Student: The target is an ApeI dehydratase-like domain-containing protein from Pseudoalteromonas luteoviolacea: MNKEIKIPESQVVTENQQEVVLQLSITADVMYFQGHFPNAPVLPGVVLLDWAVQFAQRYFPFFSAHVMEVQALKFQKVIHPNSQVILNLNKSGDNKVVFRYHSCEGLHGAGRLLF

The starting binder is an antibody Fv, numbered sequentially along each chain: VH: QVQLTESGPGLVAPSQSLSITCTVSGFSLTNYHVHWVRQPPGKGLEWLVVISGDDEKKYNSALKSRLSISKDNSKSQVFLKMNSLQTDDTAMYYCARERGDVYWGQGTTLTVSS VL: DIELTQSPATLSVTPGDSVSLSCRASQSVGSQLHWYQQKSHESPRLLIKYASERVSGIPSRFSGSGSGTDFTLSINSVETEDFGMYFCQQPINGIWTFGGGTKLEIK

Backbone model:
Amino acid sequence: MNKEIKIPESQVVTENQQEVVLQLSITADVMYFQGHFPNAPVLPGVVLLDWAVQFAQRYFPFFSAHVMEVQALKFQKVIHPNSQVILNLNKSGDNKVVFRYHSCEGLHGAGRLLF
Amino acid sequence: QVQLTESGPGLVAPSQSLSITCTVSGFSLTNYHVHWVRQPPGKGLEWLVVISGDDEKKYNSALKSRLSISKDNSKSQVFLKMNSLQTDDTAMYYCARERGDVYWGQGTTLTVSS
Amino acid sequence: DIELTQSPATLSVTPGDSVSLSCRASQSVGSQLHWYQQKSHESPRLLIKYASERVSGIPSRFSGSGSGTDFTLSINSVETEDFGMYFCQQPINGIWTFGGGTKLEIK
């Protein structure tokens, strides 16, 4: 049975006051692969940003409910279906989370979220 | 295995204070948030208070003047205190661990009666 | 303050029926909505986290959908162990709100 998936399954690898490390299982049925090149599906960079915001809100819930600013956003290696990717979330100060996606293929995306 | 266990006095007279302890295992209190929630008999769930891994605290605004929360990280314990108890504070009291997921204790009953 | 309104208050069904329970938020909560089951004399059991993510060990007949202000818990082919109370909950800013609940009872 094929379901549309908006966010990947995640497992906590490391969790402390300042840092959360998640292993993401990004399966082929993630809905954002649809229409992004049938013969070479890739995950759009804006999706990585959206996921980083959602995970930051889950693991640092005492911040504001809204992201006020995104800084230093960059995307490099694309993410293909059925990938295992590490997401690092690092708290900086009272209202900032630095995110970084990486795998054995290298850096996929990074940025800073101000709440 | 994540486990939370509430313990408290069971029966308390009106105007007295409640002290309930949440004892946790399988995780560090410095890394997770602990909430207190109560449920009067036959009624819904009412959130009371949270203490974060960093000791930040937020309170149900209607009850804030009567509530305090603290913890002892080395003993893996979270403490709830509620002052000026009345009969309508009779409820099941739960602690819950939150961060990403939510895990609940089994609850402890408080009866406020003369 | 975010309010959660659940409807209906009571659903009376026969085992094997499929049902949908509604939760409405007074303002957008994005995907930050959880669903719990609670049976008599038990603590709440988390079924669905973040609107649609089934918790490990929860039967596949349970599913969640929605975002923003309108959320649905669906139970496909209700089983006898499913009768009880269902609550929605939002966790934004570490300040929790619960819905008033829906009682799922045998017809």
């Amino acid at each position: 049975m094929n379901k549309e998936i908006k966010i990947p399954e995640s497992q906590v690898v490391t969790e402390n006051q300042q840092e959360v490390v998640l292993q993401l299982s990004i399966t082929a049925d993630v809905m954002y692969f649809q229409g992004h090149f049938p013969n070479a599906p890739v995950l759009p960079g804006v999706v990585l940003l959206d996921w980083a915001v959602q995970f930051a809100q889950r693991y640092f819930p005492f911040f504001s409910a809204h992201v006020m600013e995104v800084q230093a956003l960059k995307f490099q290696k694309v993410i293909h279906p059925n990938s295992q990717v590490i997401l690092n979330l690092n708290k900086s100060g009272d209202n900032k989370v630095v995110f970084r996606y990486h795998s054995c293929e290298g850096l996929h995306g990074a940025g800073r979220l101000l709440f | 295995q994540v486990q939370l266990t509430e313990s408290g006095p069971g029966l308390v007279a009106p105007s007295q204070s409640l002290s309930i302890t949440c004892t946790v295992s399988g995780f560090s209190l410095t890394n997770y948030h602990v909430h207190w929630v109560r449920q009067p008999p036959g009624k819904g769930l009412e959130w009371l208070v949270v203490i974060s891994g960093d000791d930040e605290k937020k309170y149900n605004s209607a009850l804030k003047s009567r509530l305090s929360i603290s913890k002892d990280n080395s003993k893996s314990q979270v403490f709830l205190k509620m002052n000026s108890l009345q009969t309508d504070d009779t409820a099941m009291y739960y602690c819950a661990r939150e961060r990403g997921d939510v895990y609940w204790g089994q609850g402890t009953t408080l009866t406020v009666s003369s | 303050d975010i309010e959660l309104t659940q409807s209906p208050a009571t659903l009376s069904v026969t085992p094997g029926d499929s049902v949908s329970l509604s939760c409405r938020a007074s303002q957008s909560v994005g995907s930050q909505l959880h669903w719990y089951q609670q049976k008599s004399h038990e603590s709440p059991r988390l079924l669905i986290k973040y609107a649609s993510e089934r918790v490990s060990g929860i039967p596949s007949r349970f599913s969640g959908s929605g975002s923003g202000t309108d959320f649905t818990l669906s139970i496909n082919s209700v089983e006898t162990e499913d009768f009880g109370m269902y609550f929605c909950q939002q966790p934004i800013n570490g300040i929790w709100t619960f819905g008033g609940g829906t009682k799922l009872e045998i017809k």

Where do they meet?

Tutor: The heavy chain faces the target's Glu15 to Gln17, Tyr59, Pro61, Phe62 and Lys91. The light chain meets its Ile7, helical Gln54 and Arg58, and the loop from Pro61 to Ala65. All structures and binding outcomes here are computed, not measured. Each round is compared with the parent, the best design so far.

Student: What happens with heavy-chain D54T and light-chain Q32Y?

Tutor: They are predicted to be severely damaging. Asp54 in CDR-H2 lies against the target's Gln17 and forms a salt bridge with its Lys91, which threonine cannot do. Gln32 only grazes target Gln57. The variant has no reliable pose, and either change could be responsible.

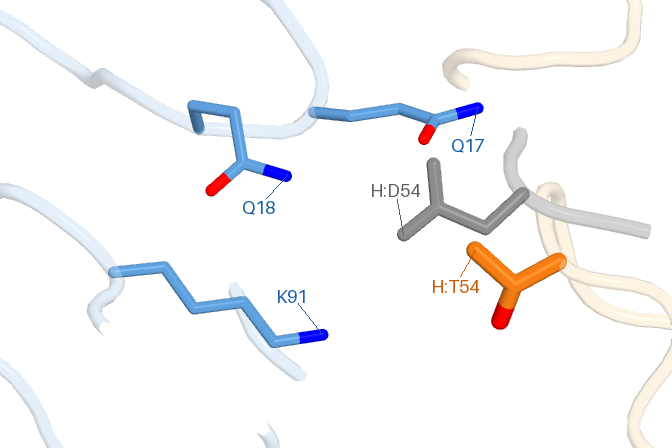
Heavy-chain D54T near target Gln17 and Lys91, with the old side chain gray, the new one orange and target residues blue. Only one of the repeated predictions is pictured each time, with dashes for its possible hydrogen bonds; the description keeps to bonds found in a majority of the models.

Student: And heavy-chain Y32F with E56K?

Tutor: This pair is predicted to strengthen binding, and becomes the parent. Phe32 in CDR-H1 still rests against target Glu15, without tyrosine's hydrogen bond. Lys56 in CDR-H2 keeps the contact with target Phe62 and gains a salt bridge to Asp94, despite the like charge of nearby Lys91. That bridge may help, but neither change is tested alone.

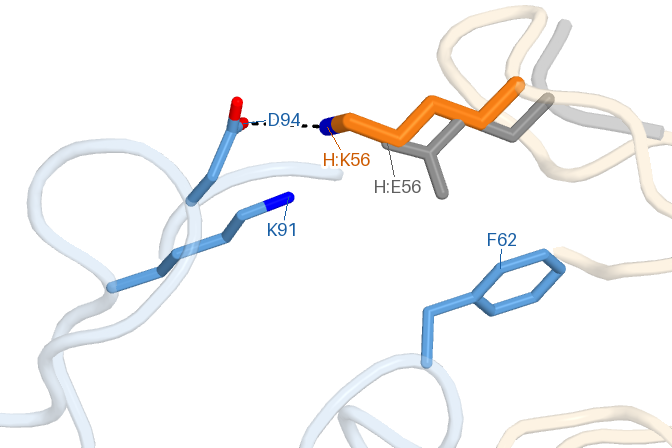
Heavy-chain E56K with target Phe62, Lys91 and Asp94.

Student: What about heavy-chain R99Q?

Tutor: It is predicted to be highly deleterious. Arg99 in CDR-H3 packs against the target's Glu15 and Tyr59, pairs with Glu15's charge, and hydrogen-bonds to the backbone of Asn16 and Tyr59. With glutamine, no dependable pose emerges, probably because it lacks arginine's reach and guanidinium hydrogen-bond donors.

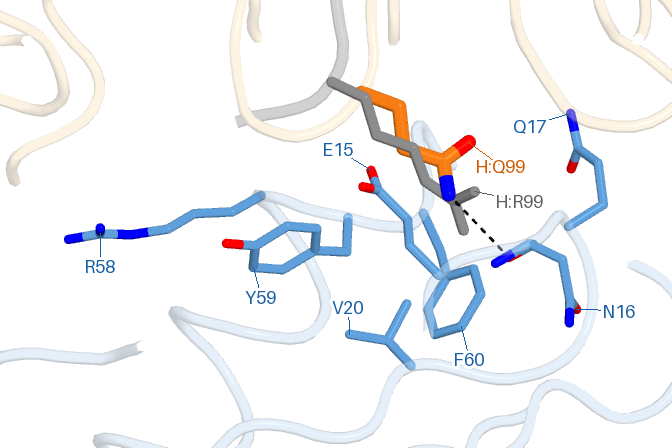
Heavy-chain R99Q among target Glu15, Asn16 and Tyr59.

Student: How do heavy-chain E98G and light-chain Y50V fare?

Tutor: Together they are predicted to weaken binding greatly. Glu98 in CDR-H3 only brushes target Pro61, and glycine makes no lasting contact. Val50 in CDR-L2 still meets target Arg58, but has no aromatic face to offer it. Heavy-chain Asp54 also loses its bridge to target Lys91. The lost ring or a more flexible CDR-H3 could be the cause.

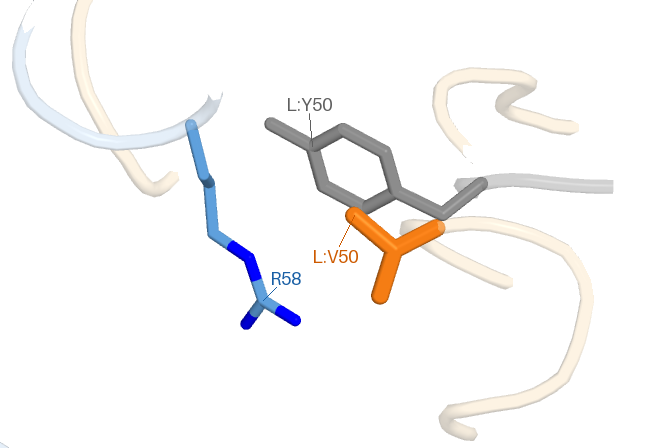
Light-chain Y50V beside target Arg58.

Student: What does light-chain I92L do?

Tutor: It is predicted to be deleterious. Both side chains pack against target Ala65 from CDR-L3. Light-chain Asn93 gains contact with that alanine, while heavy-chain Lys56 comes away from target Phe62. Isoleucine's branching may set the loop better, though the contacts leave the reason unclear.

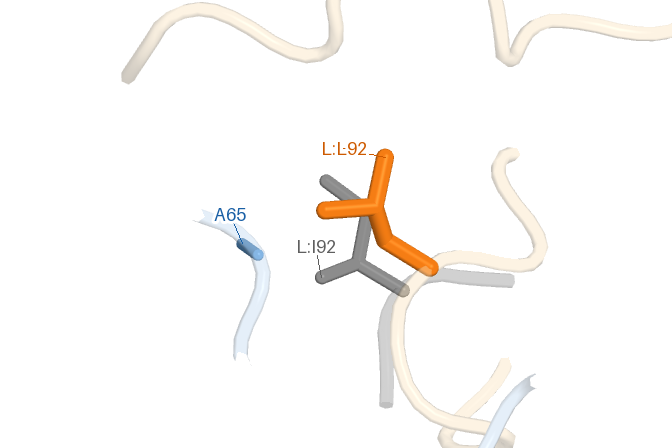
Light-chain I92L beside target Ala65.

Student: And heavy-chain N31L with R99Y?

Tutor: Binding is predicted to weaken sharply, and no credible pose remains. Asn31 in CDR-H1 lies against target Asn16, a polar neighbor for leucine. Tyrosine cannot reproduce Arg99's hydrogen bonds around target Asn16 and Tyr59, which may be enough to explain the loss.

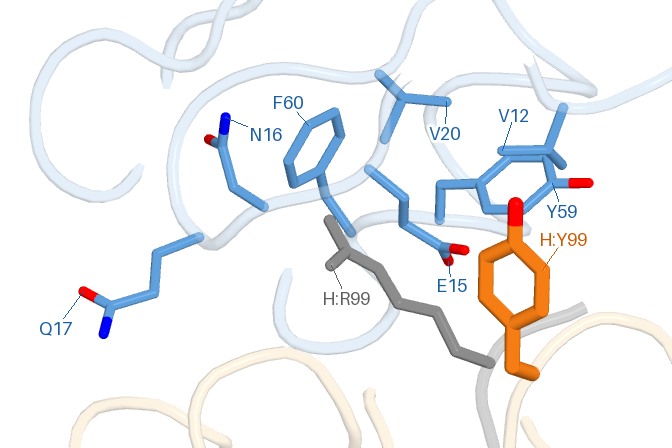
Heavy-chain R99Y, laid onto the parent's pose, near target Glu15, Asn16 and Tyr59.

Student: What about heavy-chain F32N with R99F?

Tutor: These are predicted to be very damaging, with the placement again uncertain. Asn32 gives up the ring that rests against target Glu15, and Phe99 has no side-chain hydrogen-bond donors. The effects are inseparable, but it seems a ring cannot stand in for arginine.

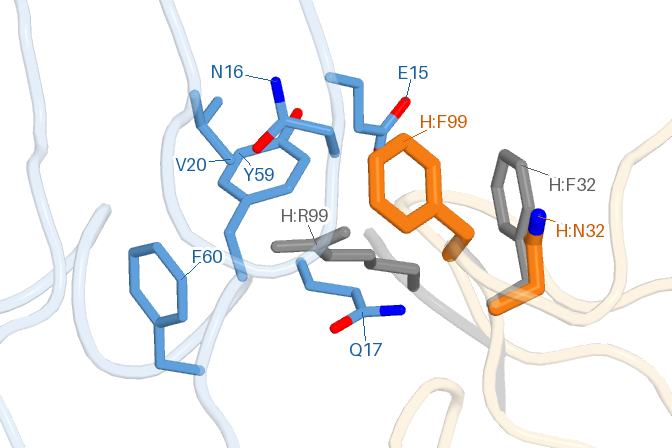
Heavy-chain R99F and F32N, laid onto the parent's pose, near target Glu15, Asn16 and Tyr59.

Student: How about light-chain Y50L and I92V?

Tutor: The predicted effect is strongly deleterious. Leu50 removes the ring next to target Arg58, and Val92 shortens the side chain against target Ala65. Both are hydrophobic, but may fit less well. Without a trustworthy pose, that remains a guess.

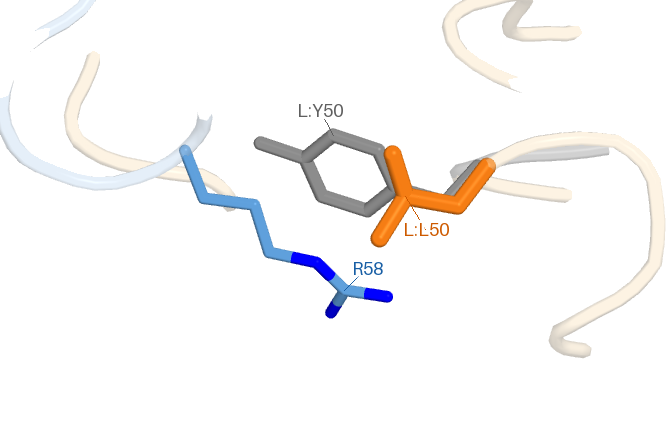
Light-chain Y50L, laid onto the parent's pose, beside target Arg58.

Student: What comes of heavy-chain K58N?

Tutor: It is predicted to weaken binding. Lys58 in CDR-H2 lies along target Phe62 and hydrogen-bonds to its backbone. The shorter asparagine meets target Phe63 instead, and heavy-chain His33, Val50 and Ser52 all lose Phe62. The long lysine apparently helps keep that ring seated.

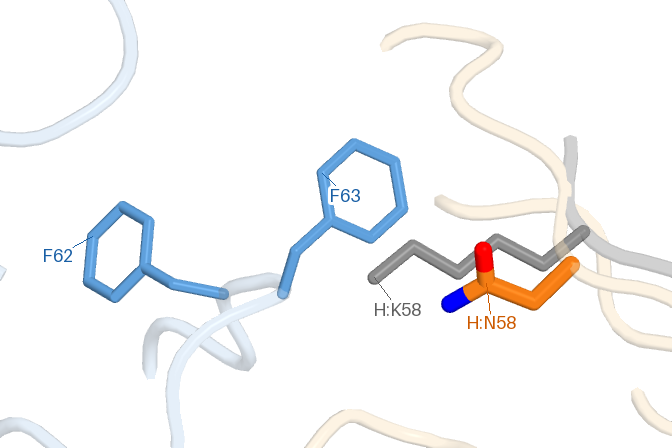
Heavy-chain K58N with target Phe62 and Phe63.

Student: And heavy-chain G53Q?

Tutor: It is predicted to be neutral, so the parent stays. Gly53 in CDR-H2 scarcely reaches target Gln17, whereas glutamine packs and hydrogen-bonds there. Meanwhile, heavy-chain Arg99 loses its salt bridge to target Glu15, and light-chain Asn93 its hydrogen bond to target Ser64. Gains and losses may cancel.

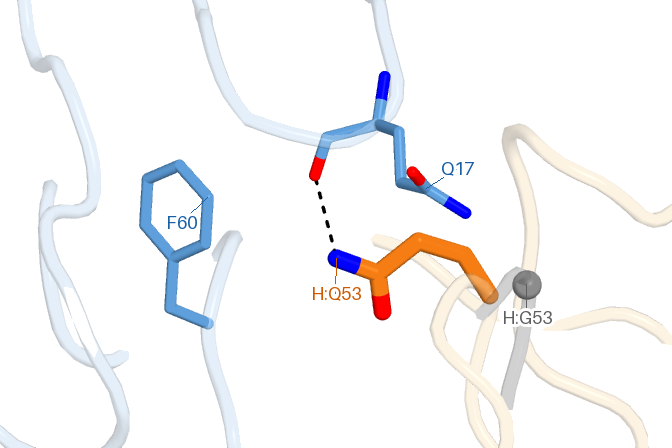
Heavy-chain G53Q near target Gln17 and Phe60.

Student: What about light-chain Y50L with N93D?

Tutor: They are predicted to be severely damaging and yield no convincing pose. Asn93 in CDR-L3 hydrogen-bonds to the target backbone at Pro61, Ser64 and Ala65. Aspartate replaces its side-chain donor with a negative charge, a poor partner for carbonyls. However, the lost ring beside target Arg58 could also account for this.

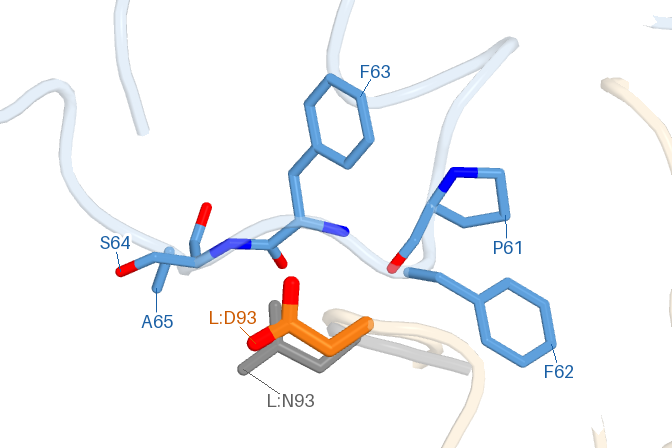
Light-chain N93D, laid onto the parent's pose, along target Pro61 to Ala65.

Student: And heavy-chain F32H with light-chain Y50R?

Tutor: A large weakening of binding is predicted. His32 offers target Glu15 a smaller, more polar ring, and Arg50 puts a positive charge where tyrosine meets target Arg58. Repulsion is plausible, but there is no reliable pose to confirm it.

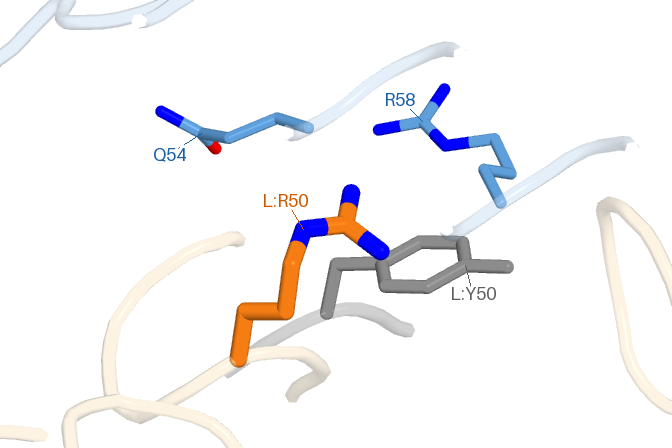
Light-chain Y50R near target Gln54 and Arg58.

Student: How do heavy-chain F32L and light-chain Y50F compare?

Tutor: They are predicted to be highly deleterious. Phe50 still packs against target Arg58, but Leu32 has no stable contact with Glu15. The binder shifts, and heavy-chain His33, Val50 and Ser52 lose target Phe62. Either the ring at 32 or the hydroxyl at 50 may help hold the pose.

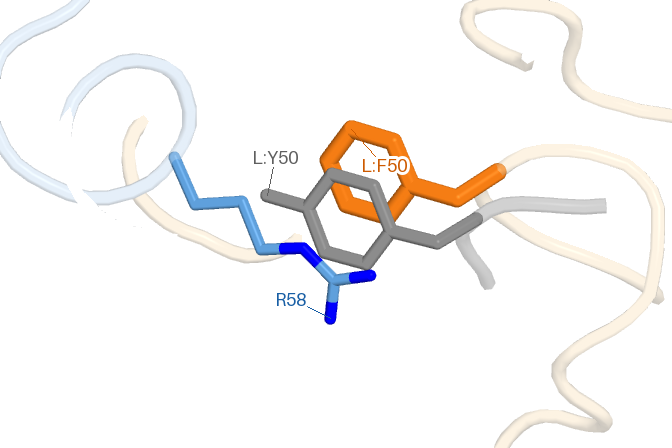
Light-chain Y50F beside target Arg58.

Student: What about heavy-chain G53L with light-chain P91L?

Tutor: The pair is predicted to be advantageous and is carried forward. Leu53 packs against target Gln17 and hydrogen-bonds to it through its backbone, as heavy-chain Thr30 now does too. This apparently outweighs losses including Arg99's salt bridge and His33's contact with target Phe62. Position 91 in CDR-L3 has no steady target contact before or after, but could reshape its loop, so the credit is uncertain.

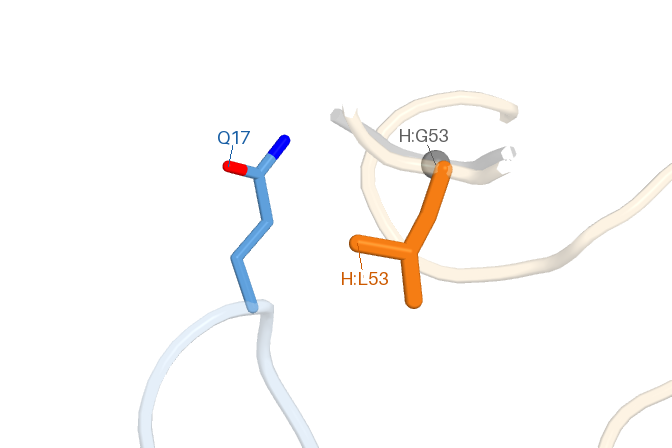
Heavy-chain G53L beside target Gln17.

Student: And light-chain S31Y?

Tutor: It is predicted to be tolerated, with no real gain, and is not kept. Ser31 in CDR-L1 only skims target Gln54, while tyrosine packs against both Gln54 and Glu4. Why the added contact brings no benefit is unclear.

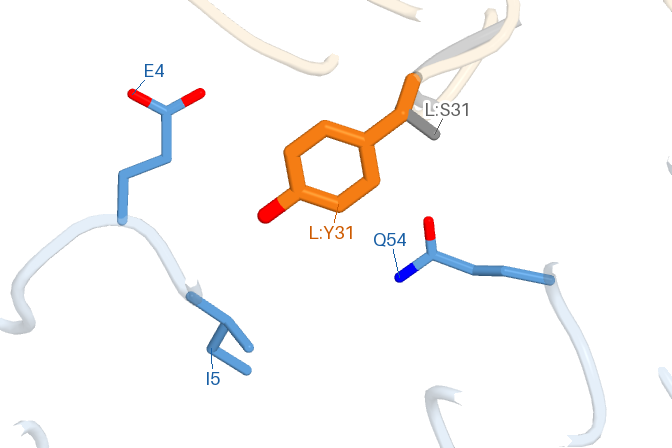
Light-chain S31Y near target Glu4 and Gln54.

Student: What does heavy-chain H33Y do?

Tutor: This change is predicted to be beneficial, giving a new parent. His33 in CDR-H1 touches target Pro61, while the larger tyrosine spans Pro61 and Phe62, both good partners for an aromatic ring. Heavy-chain Glu98 also settles against Pro61, and Gly100 gains a backbone hydrogen bond with target Arg58. A snugger fit probably explains the gain.

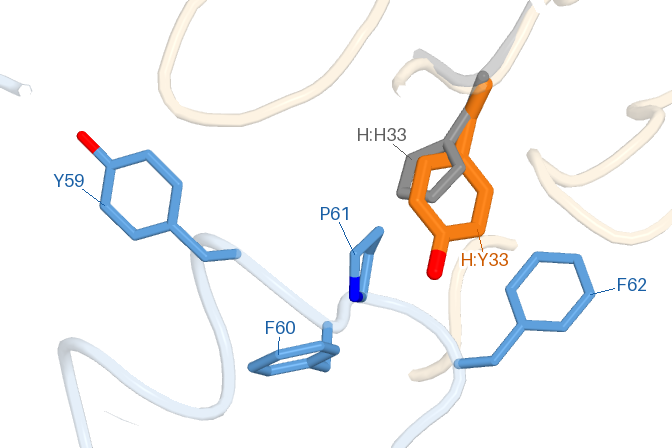
Heavy-chain H33Y with target Pro61 and Phe62.

Student: How about light-chain Y50W and G94D?

Tutor: They are predicted to weaken binding drastically, leaving no dependable pose. Trp50 brings a bulkier ring to target Arg58. Gly94 in CDR-L3 makes a backbone hydrogen bond with target Pro61, and aspartate may crowd that close approach. Neither change is isolated.

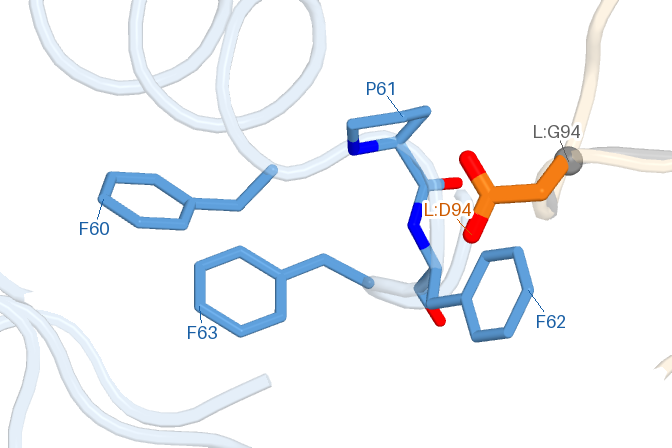
Light-chain G94D, laid onto the parent's pose, near target Pro61 and Phe62.

Student: And heavy-chain V50T with E98Q?

Tutor: These are predicted to be neutral, and the parent stays. Thr50 in CDR-H2 keeps valine's contact with target Phe62, and Gln98 keeps glutamate's with Pro61, although light-chain Asn93 loses its hydrogen bond to target Ala65. Preserving shape seems to matter more here than polarity or charge.

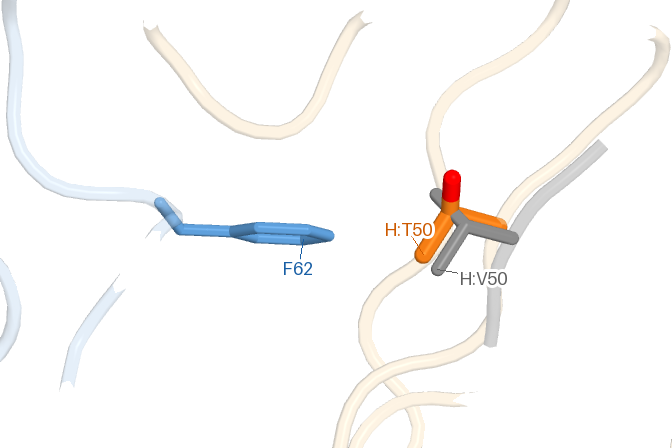
Heavy-chain V50T beside target Phe62.

Student: Which design is best overall?

Tutor: The one carrying heavy-chain Y32F, H33Y, G53L and E56K with light-chain P91L. Its interface is modelled with confidence, and it is predicted to bind far better than the start: VH: QVQLTESGPGLVAPSQSLSITCTVSGFSLTNFYVHWVRQPPGKGLEWLVVISLDDKKKYNSALKSRLSISKDNSKSQVFLKMNSLQTDDTAMYYCARERGDVYWGQGTTLTVSS VL: DIELTQSPATLSVTPGDSVSLSCRASQSVGSQLHWYQQKSHESPRLLIKYASERVSGIPSRFSGSGSGTDFTLSINSVETEDFGMYFCQQLINGIWTFGGGTKLEIK

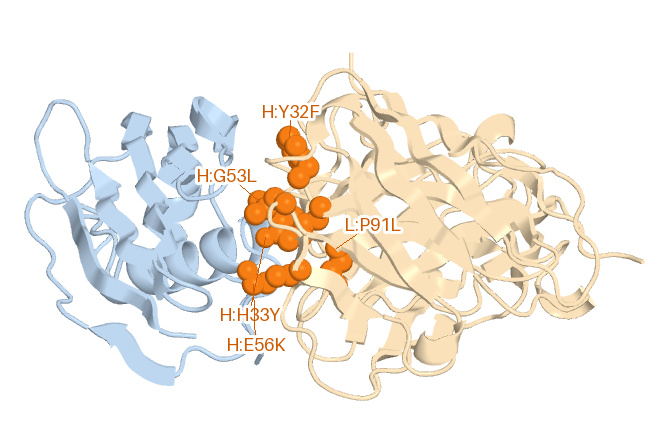
The final complex, with the target pale blue, the binder pale orange and side chains that differ from the start as orange spheres.

Student: So what does this target want from a binder?

Tutor: The predictions favor enclosing its Pro61 and Phe62 with heavy-chain Tyr33, a compact residue at 50, and long lysines at 56 and 58, with Lys56 also reaching target Asp94. They favor heavy-chain Arg99 against the target's Glu15, Asn16 and Tyr59, apparently more for packing and backbone hydrogen bonds than for the salt bridge, which the best design lacks. Light-chain Ile92 suits target Ala65.

On the evidence of paired changes, they also favor heavy-chain Phe32 at target Glu15 and Leu53 at Gln17, light-chain Tyr50 at target Arg58, and light-chain Asn93 and Gly94 along the target's Pro61 to Ala65 loop. They argue against replacing heavy-chain Arg99, shortening heavy-chain Lys58 and, less certainly, altering light-chain Tyr50 or putting aspartate at light-chain 93 or 94.